Minibinder design against the Bacillus cereus group DUF3942 family protein

Target, the DUF3942 family protein: MDEFQVKFAEKVKEVLGEDMDEKIIKEGHSTLISNYLSPIREKIGTVKKEEEYGFVITNWSSSIKINDTWLSTDTNVVDNSIRIVNHLENGTEEIDKIIVKNGKLFSEKQEKEFDTEMFKSYLKEIFNGILS

Starting binder: GKEEEFAKMVIKILKKLLKESNVKGKIYVEPHRNGDKIIFEVIIEFGPNKPVVFTLSAPEDMSPEEIEKIMERFEERAEDIIESFKQ

This is the structural model for those sequences.
């Protein structure tokens, strides 16, 4: 599709009350996060210590819990953002918040477009204890 | 206050969806204030170490019509999530 066809279709849907940022967030979570995580979960398969392992992937969220380390991603219903969260014993730490800016996913922390390499870096940081 | 009322609506919707889908889960809803917004952190535990987190935010002065729209969107997402746990 050319640029006009895309913009025309988007504007029509917006005029008819569609939330176009929600679509970008859902597709972004699916393509940049869920699709990256899915083959990792498949490679792990089953583990002996099932009580120490959880790996959940949905269209709107994900959760990886290994021993005491728990990282999640979730989407906000109202403000159309993705949170990447490190769950600590006494609270949560929002690692990053991904918003829609100019029709693209934007990382507030890194001040640039969000992509799978950035998400991978968060996985490396949070799960460093088992990756080294 | 309005936080508790909103949380009750969220819990009611989730209980309905879990029952309709025959999926077991524990529901936790924790409201927090952030300026003039109330943020609801929702967790559904589908089993040991199987939490799903998602978030709603709402301004305190939101109309009943706006609240209804938020609950409809929340229900759609929650249903999509809960259905992924059907066997």
């Amino acid at each position: 599709m050319d640029e006009f066809q895309v913009k025309f279709a988007e504007k029509v849907k917006e005029v008819l009350g569609e939330d176009m940022d929600e679509k970008i967030i859902k597709e972004g979570h699916s393509t940049l996060i869920s699709n990256y995580l899915s083959p990792i979960r498949e490679k792990i398969g089953t583990v002996k210590k099932e009580e120490e392992y959880g790996f959940v992937i949905t269209n709107w969220s994900s959760s990886i819990k290994i021993n005491d380390t728990w990282l999640s991603t979730d989407t906000n219903v109202v403000d159309n953002s993705i949170r990447i969260v490190n769950h600590l014993e006494n609270g949560t730490e929002e690692i990053d918040k991904i918003i829609v800016k100019n029709g693209k996913l934007f990382s507030e922390k890194q001040e640039k477009e969000f992509d799978t390499e950035m998400f991978k870096s968060y996985l490396k940081e949070i799960f460093n204890g088992i990756l080294s | 206050g309005k936080e508790e009322e909103f949380a009750k609506m969220v819990i009611k919707i989730l209980k309905k969806l879990l029952k309709e889908s025959n999926v077991k889960g524990k529901i936790y809803v924790e409201p927090h204030r952030n300026g003039d917004k109330i943020i609801f952190e929702v967790i559904i535990e589908f089993g040991p170490n199987k939490p799903v987190v998602f978030t709603l935010s709402a301004p305190e002065d939101m109309s009943p019509e706006e609240i209804e729209k938020i609950m409809e969107r929340f229900e759609e997402r929650a249903e999509d999530i809960i259905e992924s746990f059907k066997q």

All structures and binding outcomes here are predictions from modeled target–binder complexes, not measurements.

Mutant 1. Lys50→Glu + Arg73→Lys. Binder Lys50 rests against target Val56, while binder Arg73 forms salt bridges with target Asp19 and Glu22 and hydrogen bonds with Asn80 and the Val77 backbone. The pair is expected to leave binding about as is, and is not kept. Glu50 still meets target Val56, and Lys73 retains only nonpolar contact with target Val77, suggesting that this arginine's polar network is dispensable.

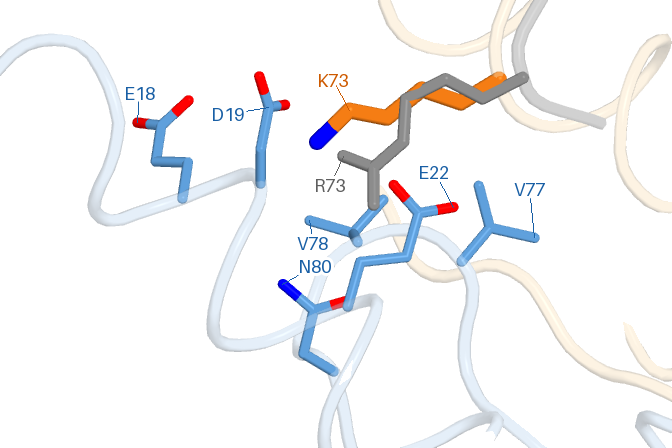
Arg73→Lys near target Asp19, Glu22 and Val77, with the old side chain gray, the new one orange and target residues blue. In every panel, a dashed line is a polar contact in that particular model; some don't hold up in repeat predictions, and the text doesn't count them.

Mutant 2. Arg73→Thr + Arg77→Ser. Both arginines sit on the binder's second helix, where Arg77 pairs with target Glu22, lies against Trp60 and Val77, and hydrogen-bonds to Thr75 and the Asn76 backbone. This variant is predicted to bind worse. Thr73 touches only target Val77, and Ser77 only target Trp60. The short side chains probably cannot reach the target's acidic residues.

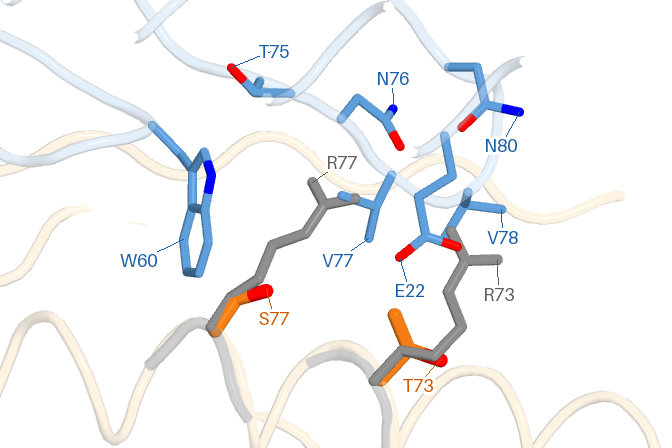
Arg73→Thr + Arg77→Ser near target Glu22, Trp60 and Val77.

Mutant 3. Ile70→Met + Arg77→Asn. Binder Ile70 contacts target Val78, two helical turns from Arg77 and its salt bridge. The combination is computed to be unfavorable for binding. Met70 preserves its contact, while Asn77 stays against target Trp60 and Val77 but loses the arginine's polar bonds, making position 77 the likelier cause.

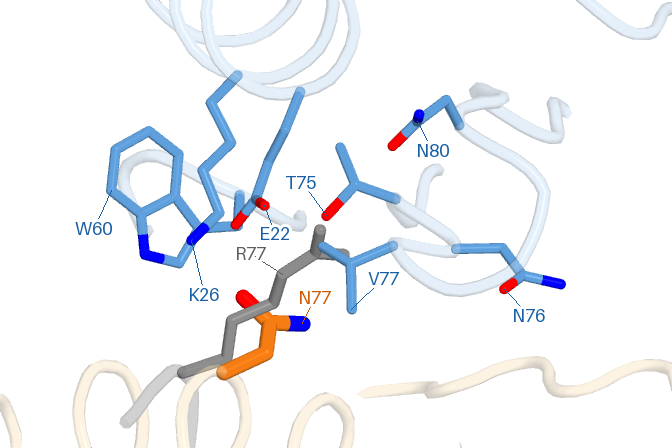
Arg77→Asn near target Glu22, Trp60 and Thr75.

Mutant 4. Glu41→Arg + Lys50→His. Glu41, on the binder's second strand, forms a salt bridge with target Arg83, and Lys50 touches target Val56. In the model, the pair appears to disfavor binding. His50 keeps its contact, but Arg41 only grazes target His87 and Thr92. The loss may reflect giving up a salt bridge for little return in this sequence.

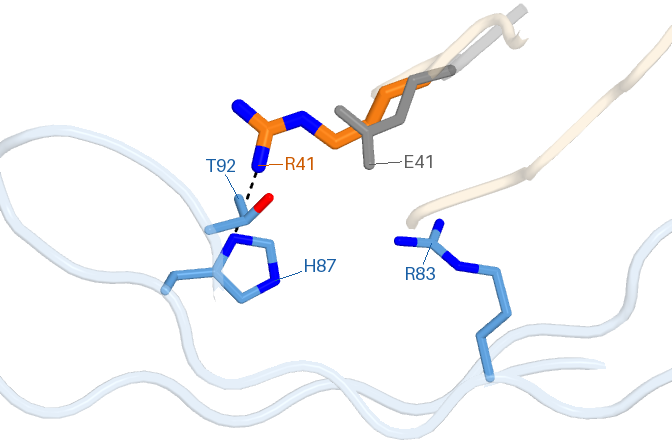
Glu41→Arg near target Arg83, His87 and Thr92.

Mutant 5. Glu41→Tyr + Ile81→Lys. Binder Glu41 pairs with target Arg83, and Ile81, on the second helix, sits against target Thr58 and Trp60. The mutations are expected to weaken binding greatly. No reliable complex emerges, so new contacts cannot be read. A charge in place of isoleucine's nonpolar contact is plausibly costly, though the tyrosine may contribute.

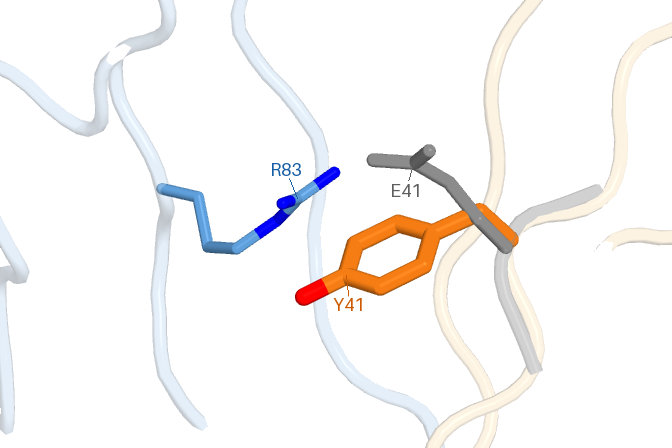
Glu41→Tyr, overlaid on the parent's pose, near target Arg83.

Mutant 6. Thr55→Val + Arg73→Phe + Phe85→Ala. Thr55, on the binder's third strand, hydrogen-bonds to target Asp74 and Arg83. Binder Arg73 reaches target Asp19 and Glu22, and Phe85 covers target Val56. The variant is predicted to bind far worse, and its placement is uncertain. Removing a hydroxyl, a charge and an aromatic contact together may be too much, but their effects cannot be separated.

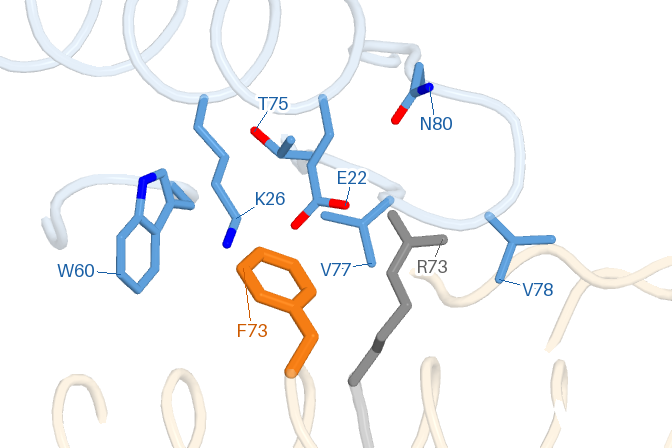
Arg73→Phe near target Glu22, Val77 and Asn80.

Mutant 7. Asn49→Tyr + Arg73→Phe. Asn49, in a binder loop, hydrogen-bonds to target Lys65 and the Glu51 backbone, while binder Arg73 faces the target's acidic patch at Asp19 and Glu22. The pair is computed to be strongly unfavorable, with no dependable binding geometry. Bulky rings may fit these polar sites poorly. Phe73 is shared with mutant 6 but is not tested alone.

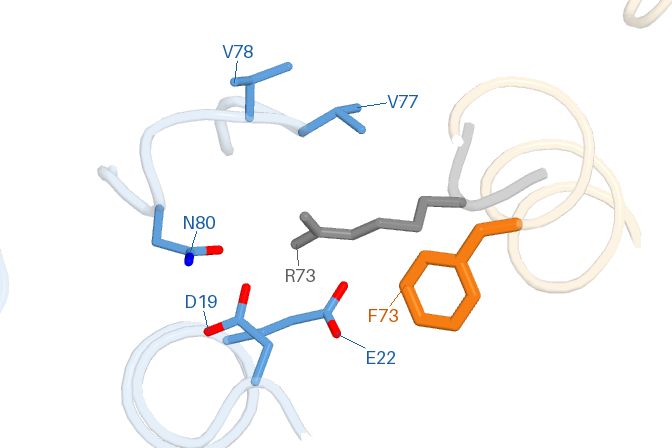
Arg73→Phe, overlaid on the parent's pose, near target Asp19, Glu22 and Val77.

Mutant 8. Leu56→Tyr + Arg77→Glu. Both binder residues touch target Val77, and Arg77 also pairs with target Glu22. Together, the mutations appear to disfavor modeled binding severely. The binder finds no clear position. Repulsion between Glu77 and target Glu22 is a reasonable inference, perhaps compounded by crowding from the tyrosine.

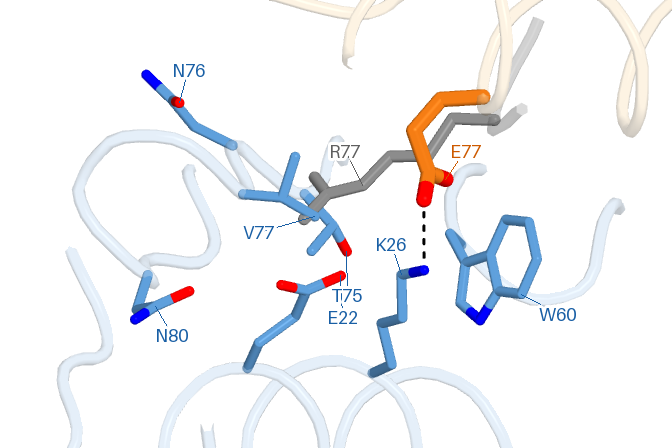
Arg77→Glu near target Glu22, Trp60 and Val77.

Mutant 9. Thr55→Ser + Ser57→Thr + Ser84→Glu. Binder Thr55 hydrogen-bonds to target Asp74 and Arg83, Ser57 bonds to target Asn76, and Ser84 brushes target Thr58. The set is expected to leave binding roughly unchanged, and is not kept. Ser55 and Thr57 maintain those bonds, presumably because both retain a hydroxyl. Glu84 settles against target Thr58 as binder Ile81 loses that contact, possibly an even trade.

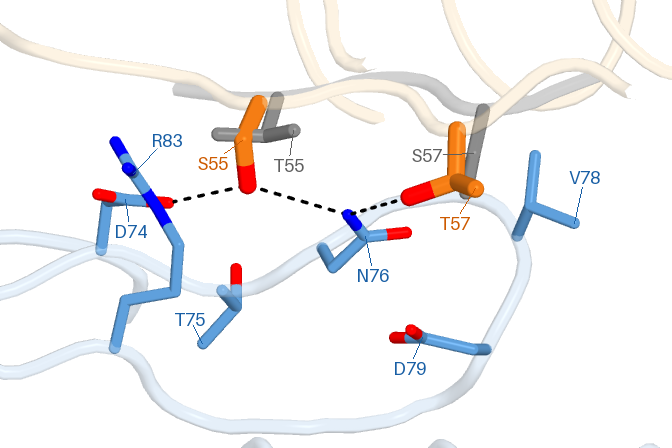
Thr55→Ser + Ser57→Thr near target Asp74, Asn76 and Arg83.

Mutant 10. Glu41→Asp + Asn49→Ser. Binder Glu41 pairs with target Arg83, and Asn49 links target Glu51 and Lys65. For this variant, the predicted interface is weaker. Asp41 keeps the salt bridge, but Ser49 holds only the target's Glu51 backbone. Serine may be too short for target Lys65, although binder Asp80 also loses contacts with target Asn59 and Trp60.

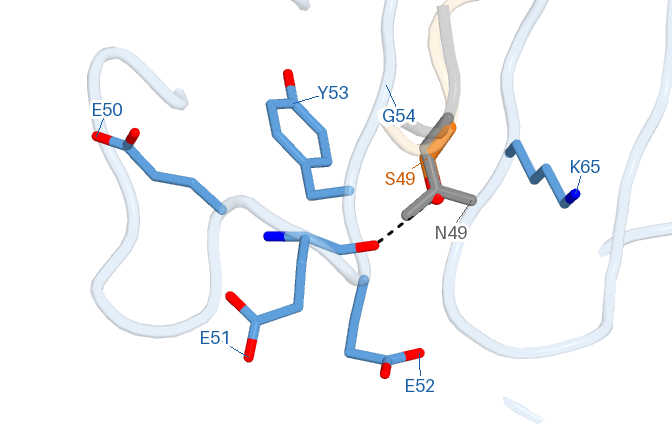
Asn49→Ser near target Glu51, Tyr53 and Lys65.

Mutant 11. Arg73→Lys + Ser84→Glu. Binder Arg73 bridges to target Asp19 and Glu22, while Ser84 scarcely reaches target Thr58. The pair is predicted to be favorable for binding, and this mutant becomes the parent sequence. Lys73 pairs with target Asp19 and touches Val77. Binder Glu84 lies on target Thr58 and hydrogen-bonds to the Asn59 side chain and backbone. Those two bonds, absent in mutant 9, may explain the gain, but each mutation has also appeared in a neutral combination.

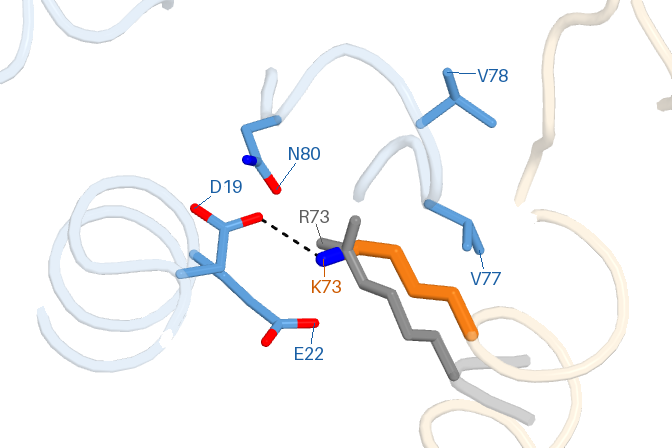
Arg73→Lys near target Asp19, Glu22 and Val77.

Mutant 12. Glu41→Leu + Ser57→Val. These binder strand residues make polar bonds to target Arg83 and Asn76, respectively. Taken together, the mutations appear to disfavor binding in the model. Leu41 leans on target His87, and Val57 only skims target Asn76 and Val78. Such nonpolar contacts probably do not repay the lost salt bridge and hydrogen bond.

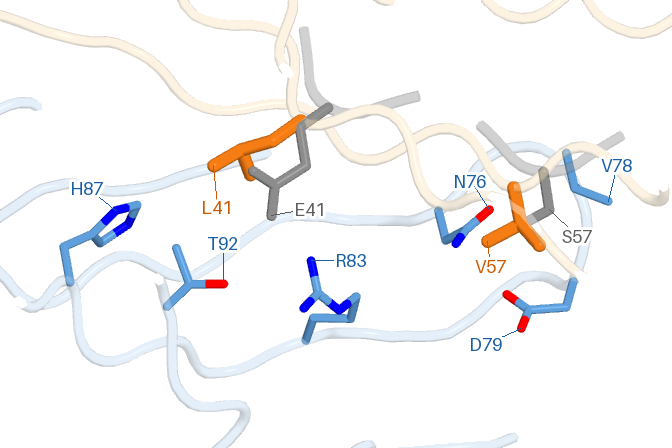
Glu41→Leu + Ser57→Val near target Asn76, Arg83 and His87.

Mutant 13. Val52→Ile + Glu84→Leu + Phe85→Tyr. Binder Val52 lightly touches target Val56, Thr58 and Ser61. Binder Glu84 bonds to target Asn59, and Phe85 covers target Val56 and Thr58. The set is expected to weaken binding. Ile52 and Tyr85 both meet target Val56, while Leu84 stays on target Thr58 without the Asn59 bonds. Their loss is a plausible cause, though not an isolated one.

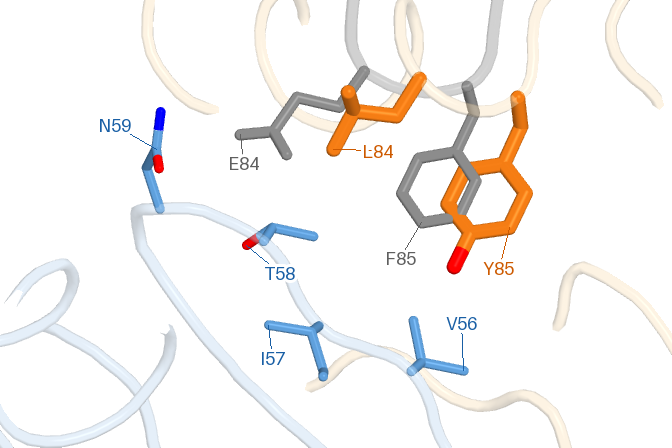
Glu84→Leu + Phe85→Tyr near target Val56, Thr58 and Asn59.

Mutant 14. Pro51→Met + Thr55→Ser. On the binder's third strand, Pro51 rests against target Lys65 and Trp70, and Thr55 now hydrogen-bonds to target Asp74 and Asn76. The variant is predicted to bind better and becomes the parent sequence. Both new residues keep those partners, though Ser55 loses a backbone bond to target Thr75 and contact with Arg83. The contacts do not explain the gain. Methionine may simply suit a strand better than proline.

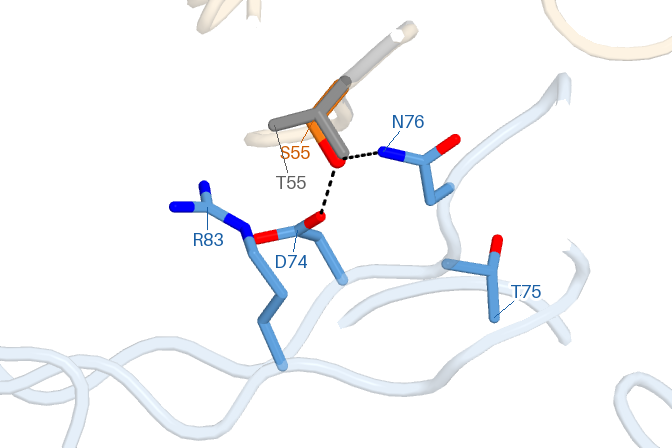
Thr55→Ser near target Asp74, Thr75, Asn76 and Arg83.

Mutant 15. Glu41→Arg + Ser57→Asn + Asp80→Glu. Binder Glu41 pairs with target Arg83, Ser57 bonds to target Asn76, and Asp80 hardly reaches target Lys26 and Trp60. The combination is computed to be favorable, and all three mutations enter the parent sequence. Arg41 lies against target Trp70 and His87, hydrogen-bonding to the latter. Asn57 keeps the serine's partner and adds a bond to target Asp79 and contact with Val78. Binder Glu80, one methylene longer than aspartate, forms a salt bridge with target Lys26 and hydrogen bonds with Asn59 and Trp60. Greater reach likely helps, but the credit cannot be divided, and Arg41 also features in the predicted loss of mutant 4.

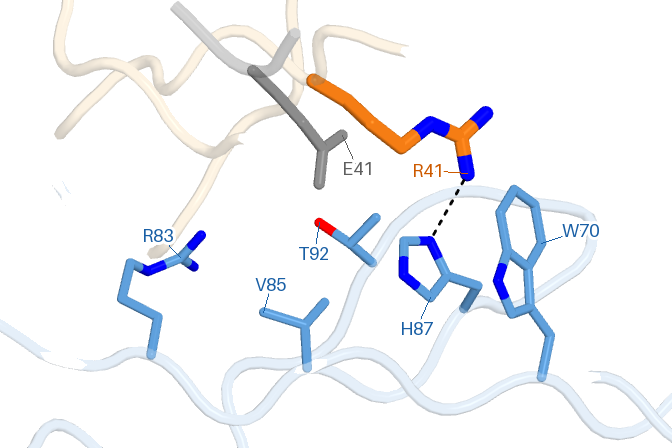
Glu41→Arg near target Trp70, Arg83 and His87.

Mutant 16. Ile43→Pro + Lys73→Glu. Ile43, on the binder's second strand, contacts target Trp70, and Lys73 pairs with target Asp19. Together, the mutations appear to disfavor predicted binding heavily, leaving no trustworthy complex to inspect. Proline could disrupt the strand, and glutamate could be repelled by the target's acidic patch.

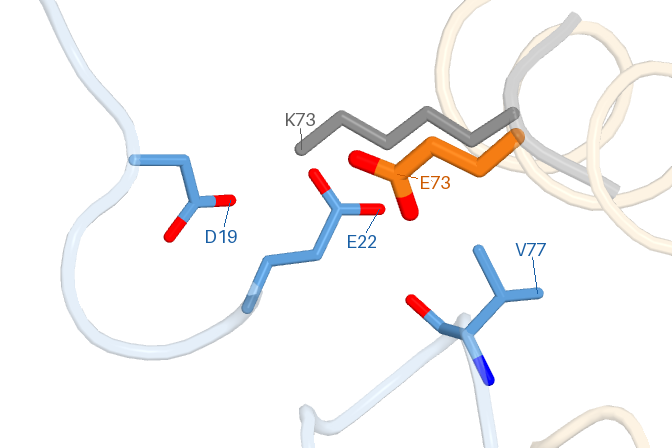
Lys73→Glu, overlaid on the parent's pose, near target Asp19, Glu22 and Val77.

Mutant 17. Ile39→Trp + Arg77→Leu. Binder Ile39 touches target Arg83, while Arg77 bonds to target Glu22 and Thr75 and lies across Trp60 and Val77. The pair is expected to weaken binding. Both replacements preserve the packing, but Leu77 makes none of the polar bonds. As in mutant 3, packing alone seems insufficient here.

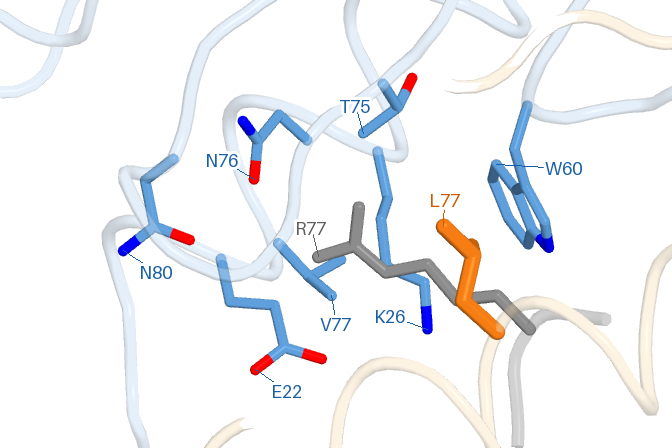
Arg77→Leu near target Glu22, Trp60, Thr75 and Val77.

Mutant 18. Gly1→Ser + Leu56→Ile + Asn57→Thr. Binder Gly1 has no lasting target contact, Leu56 grazes target Asn76 through Val78, and Asn57 bonds to target Asn76 and Asp79 while touching Val78. This variant is predicted to bind worse. Ser1 remains unengaged, Ile56 meets target Val77, and Thr57 keeps both bonds but loses target Val78. Binder His32 and Ile39 also lose their packing, so the cost may be spread across the interface.

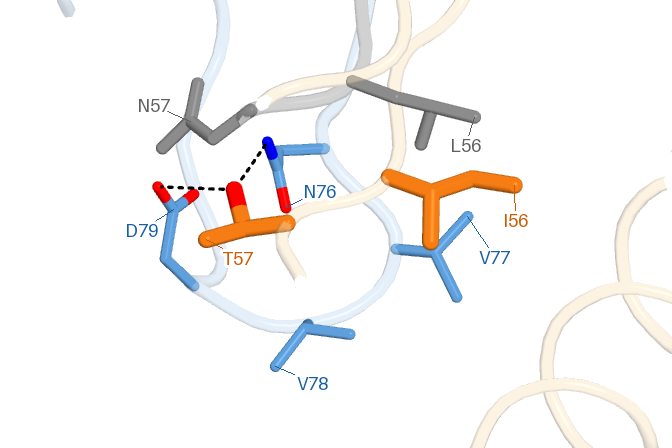
Leu56→Ile + Asn57→Thr near target Asn76, Val77, Val78 and Asp79.

The best design is mutant 15, predicted to bind far better than the starting binder and modeled with a confident interface. It carries Glu41→Arg + Pro51→Met + Thr55→Ser + Ser57→Asn + Arg73→Lys + Asp80→Glu + Ser84→Glu.

Final binder: GKEEEFAKMVIKILKKLLKESNVKGKIYVEPHRNGDKIIFRVIIEFGPNKMVVFSLNAPEDMSPEEIEKIMEKFEERAEEIIEEFKQ

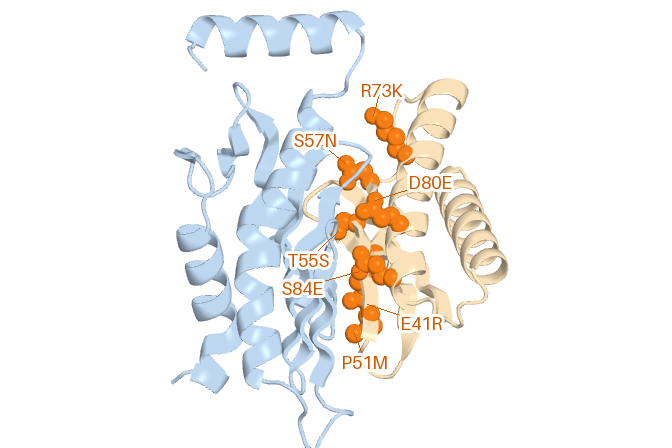
The final complex, with the target pale blue, the binder pale orange and side chains that differ from the start as orange spheres.

The predictions favor a binder whose second helix matches the target's charges, though every preference is inferred from combined mutations. Binder Arg77 has the strongest support: it pairs with target Glu22 while covering Trp60 and Val77, and every mutant replacing it has weaker predicted binding. Position 73 suits lysine or arginine facing target Asp19, and position 80 a glutamate reaching target Lys26. Binder Ile70 and Ile81 supply nonpolar contact on either side. Glutamate at 84 may help, although its bonds to target Asn59 are not evident in the final complex.

On the binder's strands, the models favor a small hydroxyl at 55 for target Asp74, asparagine at 57 for target Asn76 and Asp79, and nonpolar side chains at 43, 51 and 53 around target Trp70. In the loop, Asn49 spans target Glu51 and Lys65. Position 41 depends on context, with glutamate engaging target Arg83 or, alongside the later mutations, arginine engaging target Trp70 and His87.

The predictions argue against shortening binder Arg77 or trading polar contacts for purely nonpolar ones. The largest computed losses come from combinations that include an acid at 73 or 77, an aromatic ring at 73, lysine at 81 or proline at 43.